Engineer: The target is HypA, a hydrogenase maturation factor from Phycisphaerae. The site is a strand and its neighboring helix, and the binder is a 63-residue miniprotein.

Target sequence: MHELAIAQQLVELAGEHARRAGARRVTRLNCRIGALRRLESDLMSSAFEIARAGTACEEAELVVECVPIRARCPICAQVFAVADWNWRCPDCAVEGEPLPGGDELELISIDADNELTPGAAEHES

Starting binder: QIYFYLRRRFPNALPVRIRRGDLIYYVFIRDGNIVAVAVRREDDDDFYYYEGKSAEELLALLQ

The two are predicted to dock like this:
Amino acid sequence: MHELAIAQQLVELAGEHARRAGARRVTRLNCRIGALRRLESDLMSSAFEIARAGTACEEAELVVECVPIRARCPICAQVFAVADWNWRCPDCAVEGEPLPGGDELELISIDADNELTPGAAEHES
Amino acid sequence: QIYFYLRRRFPNALPVRIRRGDLIYYVFIRDGNIVAVAVRREDDDDFYYYEGKSAEELLALLQ
């Protein structure tokens, strides 16, 4: 469910920006999404296909850069990426302390053109 | 590379890359306003670059 709400937000943002730039069809959304949002990639893909239907993004590709959680070891002070929810320092094996970040939800850029998308509603302003 | 320069100059703007025939437009939008446009031909690495009101006027003429 939260994957669908996020996909709907991204589709809405992309469509608004394409319209303001004078484009009718979004072909790609480039996003950064933090690992703290716990989005499943298969669910995100399915949610995006649902959200893009009937919009300027109907034929768009969603490209997601996953931003890892980072932590600092309290023993050796090194900063490391938390993979697969494993918070243990790779050298000291103690639990790291979380650093800021990892909750990103950012639309970084979009690709668009003026070819008409079959079945999509036109939005002009 | 003018694209990366514009990303740094306008870090809170969203770039919209628009293909229109053999021209490619990079339209930078911040808070609903067009702040910059870079234009090149698909087969050419050279950019034409416009800021502020000039960017808005260019885009309006090309739409």

Analyst: The binder's first strand pairs with the target's at Ile110 and Ala112, while its side chains reach His17, Arg20 and Ala21 on the target helix. All structures and binding changes here are computed, not measured.

Engineer: What do L14M, V27I and L59V do to the binder?

Analyst: The mutant scores level with the start, which remains the incumbent, our best so far. Met14 extends leucine's contacts to target Ser109 and Ile110, and both other positions retain target Ala21. However, binder Arg19 loses its backbone bond to target Ala112.

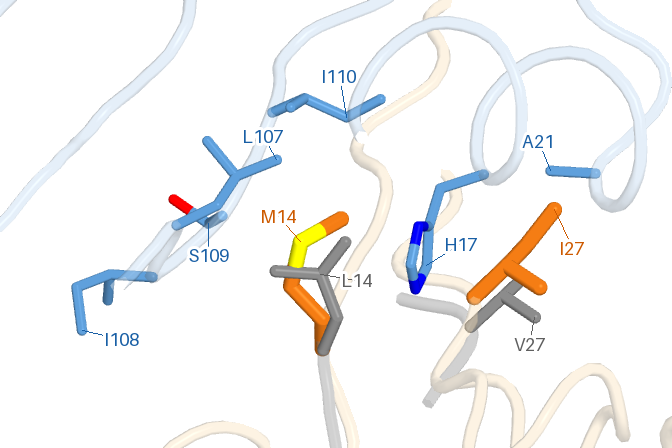
L14M and V27I (old side chains gray, new orange) with target His17, Ala21 and Leu107 through Ile110 (blue). The close-ups each come from a single predicted structure, whose polar contacts are dashed; the text counts only contacts that most of the models share.

Engineer: And Y3F?

Analyst: It is predicted to be harmless, but isn't kept. Tyrosine only grazes target Ser109 and phenylalanine makes no lasting contact, so the hydroxyl seems dispensable.

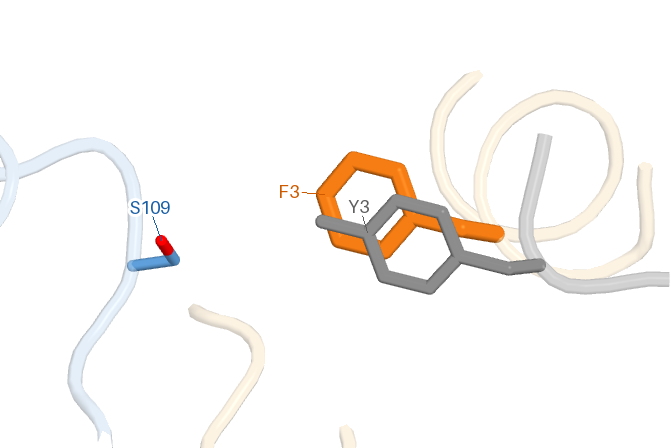
Y3F with target Ser109.

Engineer: What about R7D, V16I and R17E?

Analyst: Predicted affinity decreases sharply, and no reliable pose emerges. In the incumbent, Arg7 hydrogen-bonds to target Ile108's backbone and Arg17 forms a salt bridge with target Asp111. Glutamate could repel that aspartate, though no substitution is isolated.

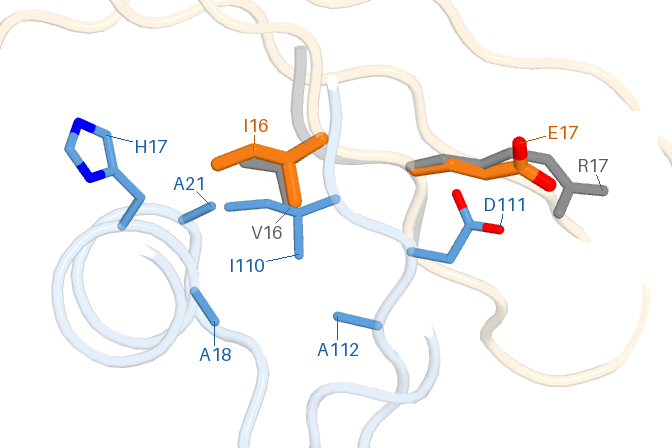
V16I and R17E with target His17, Ala21, Ile110 and Asp111.

Engineer: Y3G, P15V and I18K?

Analyst: The calculation is indifferent, so the incumbent stays. Val15 has the amide hydrogen proline lacks and adds a backbone bond to target Ile108. Lys18 trades some nonpolar contact for hydrogen bonds to the backbone of target Ala21 and Gly22.

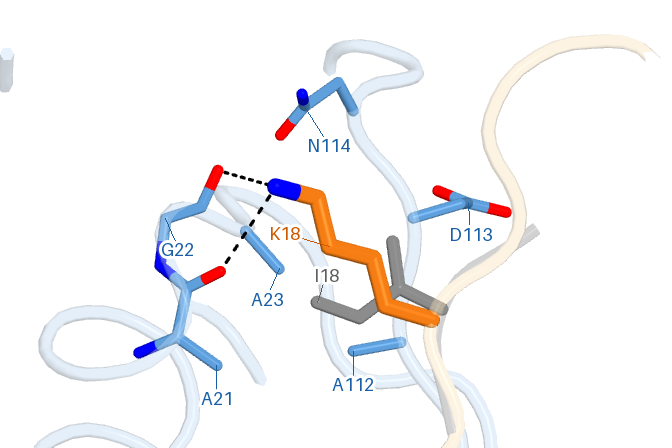
I18K with target Ala21, Gly22, Ala23 and Ala112.

Engineer: How do E51Y, K53Y and L59E fare?

Analyst: They score below the incumbent. Glu59 gives up leucine's contact with target Ala21 and finds no partner. The loop positions don't engage the target before or after, but the tyrosines could still share the blame.

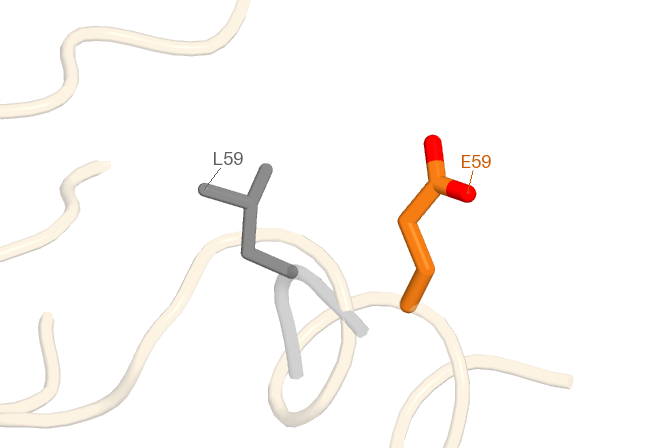
L59E, with the old binder laid onto the new pose and no target residue close enough to draw.

Engineer: R7K alone?

Analyst: Predicted affinity holds steady, and arginine stays. Lysine loses the hydrogen bond to target Ile108 and merely brushes it, suggesting that bond matters little.

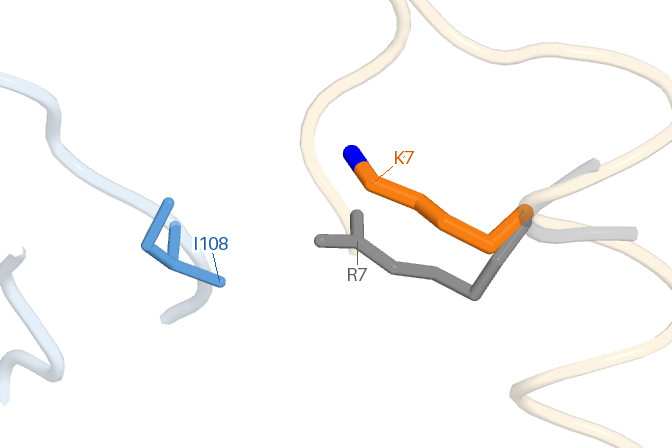
R7K with target Ile108.

Engineer: What of V16I, R17F and L59I?

Analyst: This mutant is predicted to bind worse. Phe17 preserves the strand pairing but, being uncharged, loses the salt bridge to target Asp111. Both new isoleucines lose target Ala21, which binder Leu62 picks up. Either loss could matter.

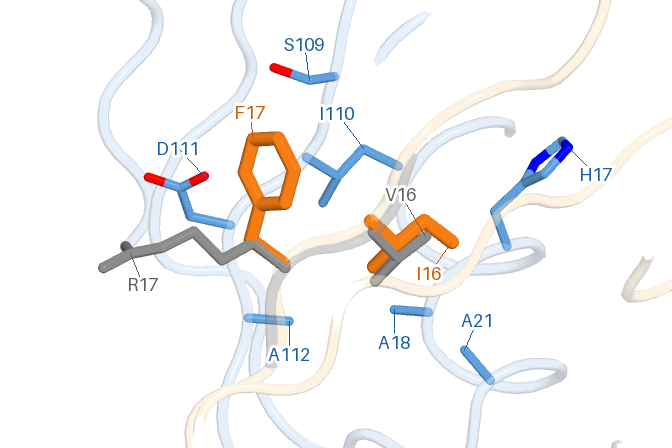
R17F and V16I with target His17, Ala21 and Ser109 through Ala112.

Engineer: L14Q, P15A and D31G?

Analyst: The calculation strongly disfavors them and cannot place the binder with confidence. Leu14 normally rests against target His17, Leu107 and Ile108, a largely nonpolar patch that probably suits glutamine poorly. The other substitutions may contribute.

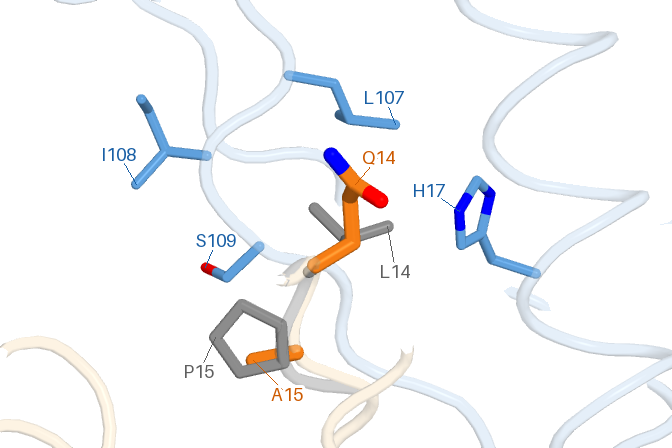
L14Q and P15A laid onto the earlier pose, with target His17, Leu107, Ile108 and Ser109.

Engineer: What does I29W do?

Analyst: Predicted affinity decreases. Like isoleucine, tryptophan meets target His17, Arg20 and Ala21, but binder Val16 loses contact with that helix. The bulky ring may crowd its neighbor away.

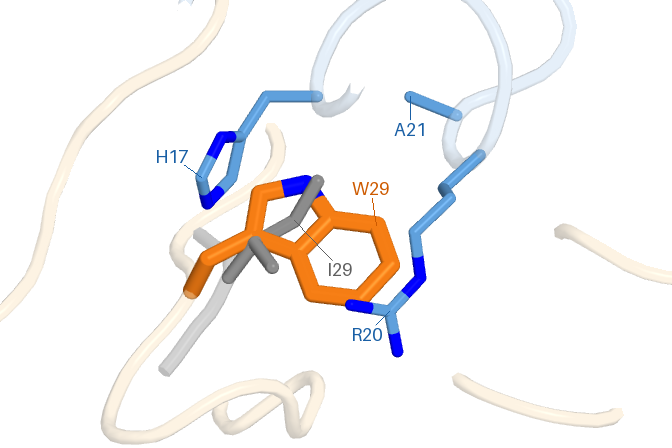
I29W with target His17, Arg20 and Ala21.

Engineer: And Y3W, I29G and L59Q?

Analyst: Together they are predicted to be harmful. Trp3 reaches target Ser109 and Gln59 bonds to target Arg20's backbone, but Gly29 has no side chain to cover the helix. Binder Arg17 also nears target Arg28, a possible repulsion.

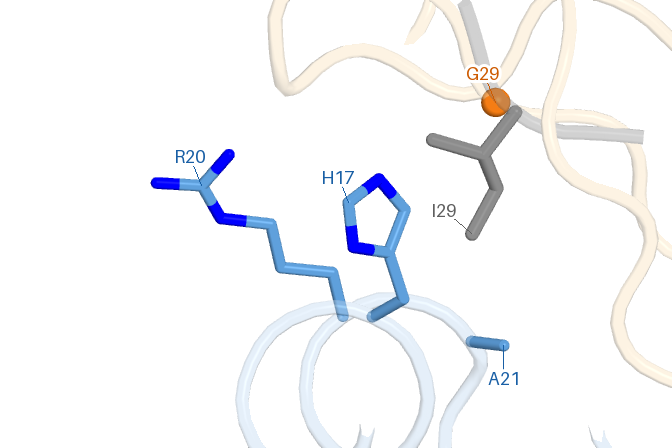
I29G with target His17, Arg20 and Ala21.

Engineer: V16A, V27A and G32A?

Analyst: The mutant scores below the incumbent. Ala16 retains only target Ile110, and binder positions 27 and 29 ease off target Ala21. Ala32 gains a backbone hydrogen bond to target Arg20, apparently too little to offset the thinner packing.

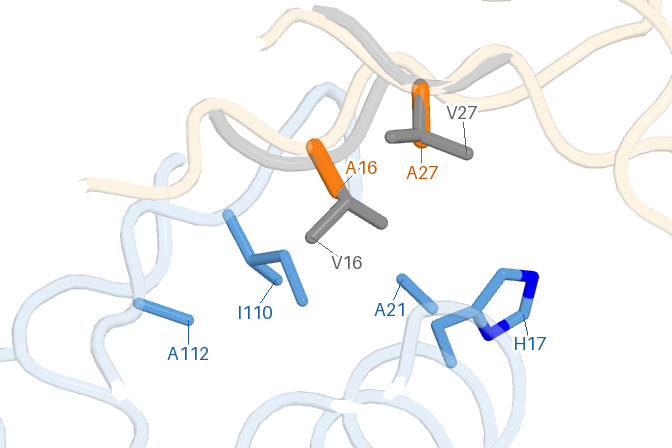
V16A and V27A with target His17, Ala21, Ile110 and Ala112.

Engineer: How about I29V, R41S and L59E?

Analyst: Predicted binding is about the same, so none is kept. Of isoleucine's partners, Val29 holds only target His17. Glu59 loses target Ala21, and position 41 stays out of contact. The contacts don't explain why these losses are tolerated.

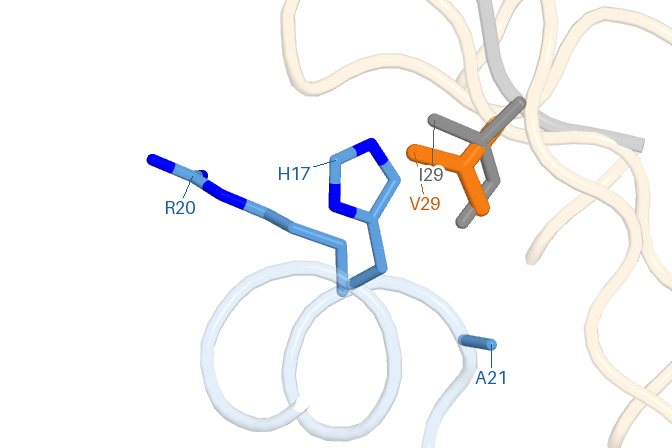
I29V with target His17, Arg20 and Ala21.

Engineer: F4Y, L14F and I18V?

Analyst: Predicted affinity increases, making this the new incumbent. Phe14 keeps leucine's partners and spreads its ring onto target Ser109 and Ile110. Val18 retains only target Ala23, and position 4 remains off the interface. The ring's broader coverage is a plausible cause, though it isn't isolated.

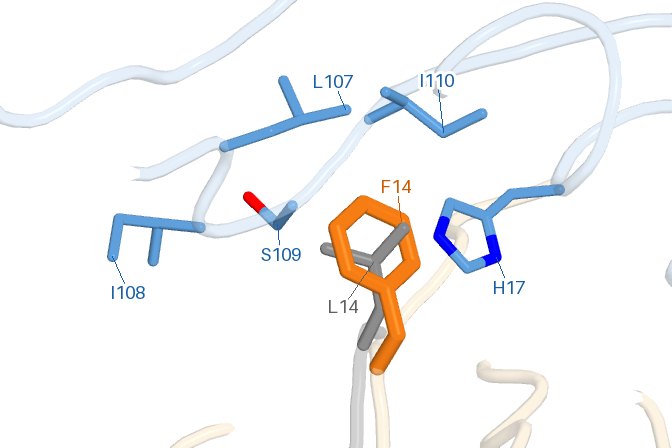
L14F with target His17 and Leu107 through Ile110.

Engineer: What happens with F14H, L59I and L62Y?

Analyst: They score far below the new incumbent. His14 hydrogen-bonds to target His17 and the Leu107 backbone, but abandons Ile108 through Ile110. Ile59 settles against target Ala21, while Tyr62 swaps packing there for a hydrogen bond. Polar bonds seem a poor replacement for nonpolar coverage here.

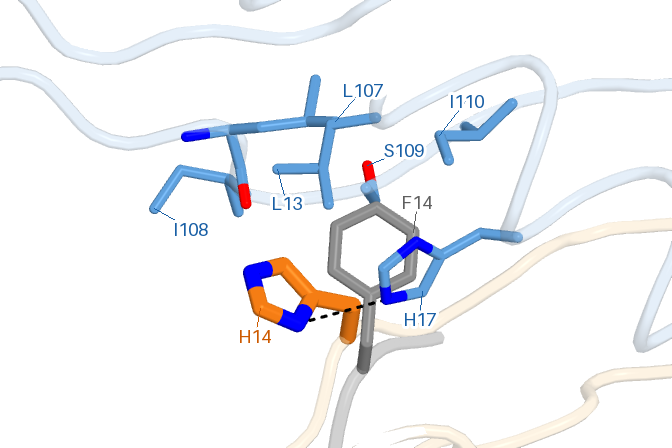
F14H with target Leu13, His17 and Leu107 through Ile110.

Engineer: G32E?

Analyst: It scores even with the incumbent, and glycine stays. Glutamate forms a salt bridge with target Arg20 in place of glycine's backbone hydrogen bond, perhaps an equal trade.

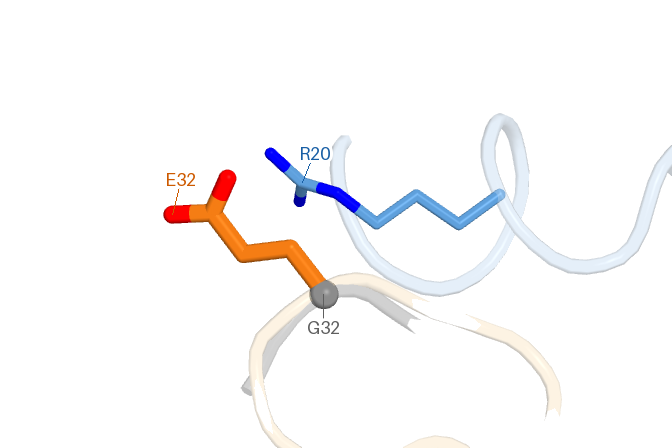
G32E with target Arg20.

Engineer: And R19N, V27L and I34E?

Analyst: The calculation disfavors them. Asn19 preserves the backbone bond to target Ala112, so the trouble more likely lies along the target helix. There Leu27 only skims Ala21, Glu34 loses a faint contact with Arg20, and Ile29 leaves His17 and Arg20, although binder Leu59 gains Ala21.

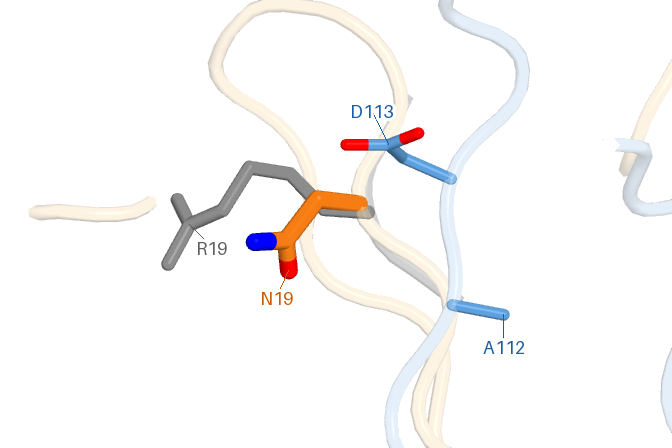
R19N with target Ala112 and Asp113.

Engineer: R7N, V16G and L59A?

Analyst: This mutant is predicted to bind far worse, with no dependable pose. Glycine removes the side chain lying against target His17, Ala21 and Ile110, and may loosen the pairing strand. Positions 7 and 59 tolerate other changes, making V16G the main suspect.

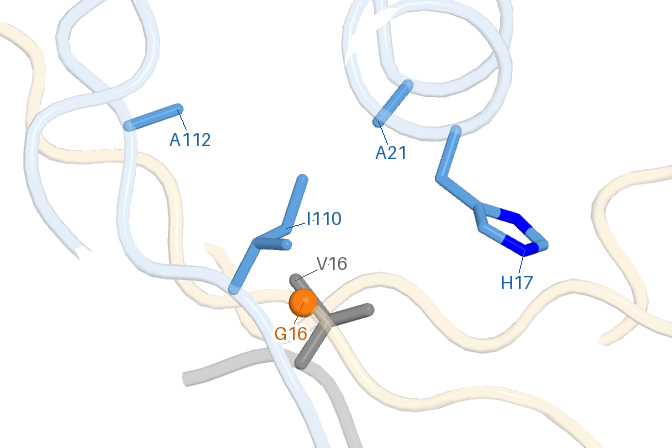
V16G with target His17, Ala21, Ile110 and Ala112.

Engineer: What about Y49L?

Analyst: It is predicted to be helpful and joins the incumbent. Neither side chain at this fourth-strand position makes steady target contact. Binder Tyr3 gains a hydrogen bond to target Ser109, so the effect may be indirect.

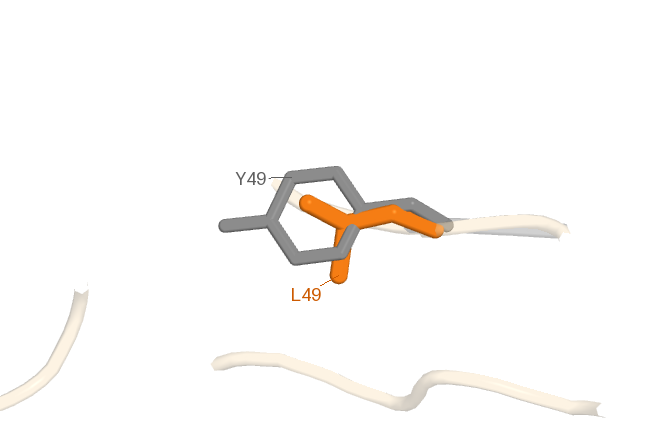
Y49L, with no target residue close enough to draw.

Engineer: Q1S, I34V and L59E?

Analyst: The mutant scores above the incumbent and replaces it. Val34 sits more firmly against target Arg20, and Glu59 turns leucine's glancing contact with that arginine into a salt bridge. Position 1 stays uninvolved, and binder Tyr3 loses its hydrogen bond. L59E makes no such bridge in earlier mutants, so any benefit probably depends on its surroundings.

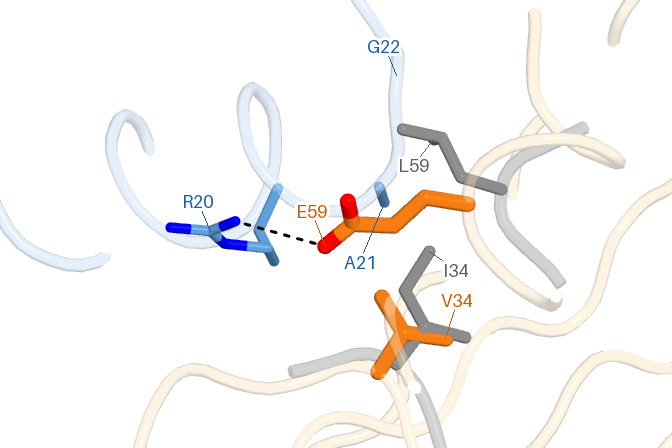
L59E and I34V with target Arg20, Ala21 and Gly22.

Engineer: Which design is best overall?

Analyst: That one, carrying Q1S, F4Y, L14F, I18V, I34V, Y49L and L59E. It scores far above the start, with a confidently modelled interface.

Final binder: SIYYYLRRRFPNAFPVRVRRGDLIYYVFIRDGNVVAVAVRREDDDDFYLYEGKSAEELEALLQ

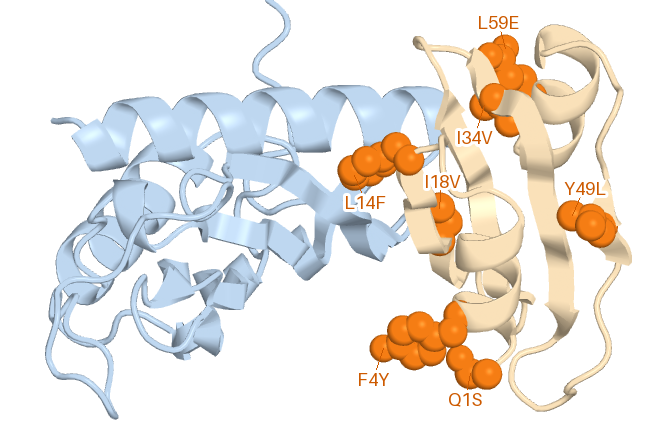
The final complex, with the target pale blue, the binder pale orange and side chains that differ from the start as orange spheres.

Engineer: So what does this target want from a binder?

Analyst: The predictions favor a strand whose positions 15, 17 and 19 pair through their backbone with target Ile110 and Ala112. Along it, they favor a large nonpolar side chain such as phenylalanine at 14, valine at 16, and arginine at 17 facing target Asp111. Position 18 appears more forgiving.

Against the target helix, they favor medium aliphatic side chains at 27, 29, 34 and 62, with glutamate at 59 when it can reach target Arg20. They disfavor tryptophan at 29. Judging from combined substitutions, they also disfavor polar residues at 14, resizing Val16, removing the positive charge at 17, and glycine at 29.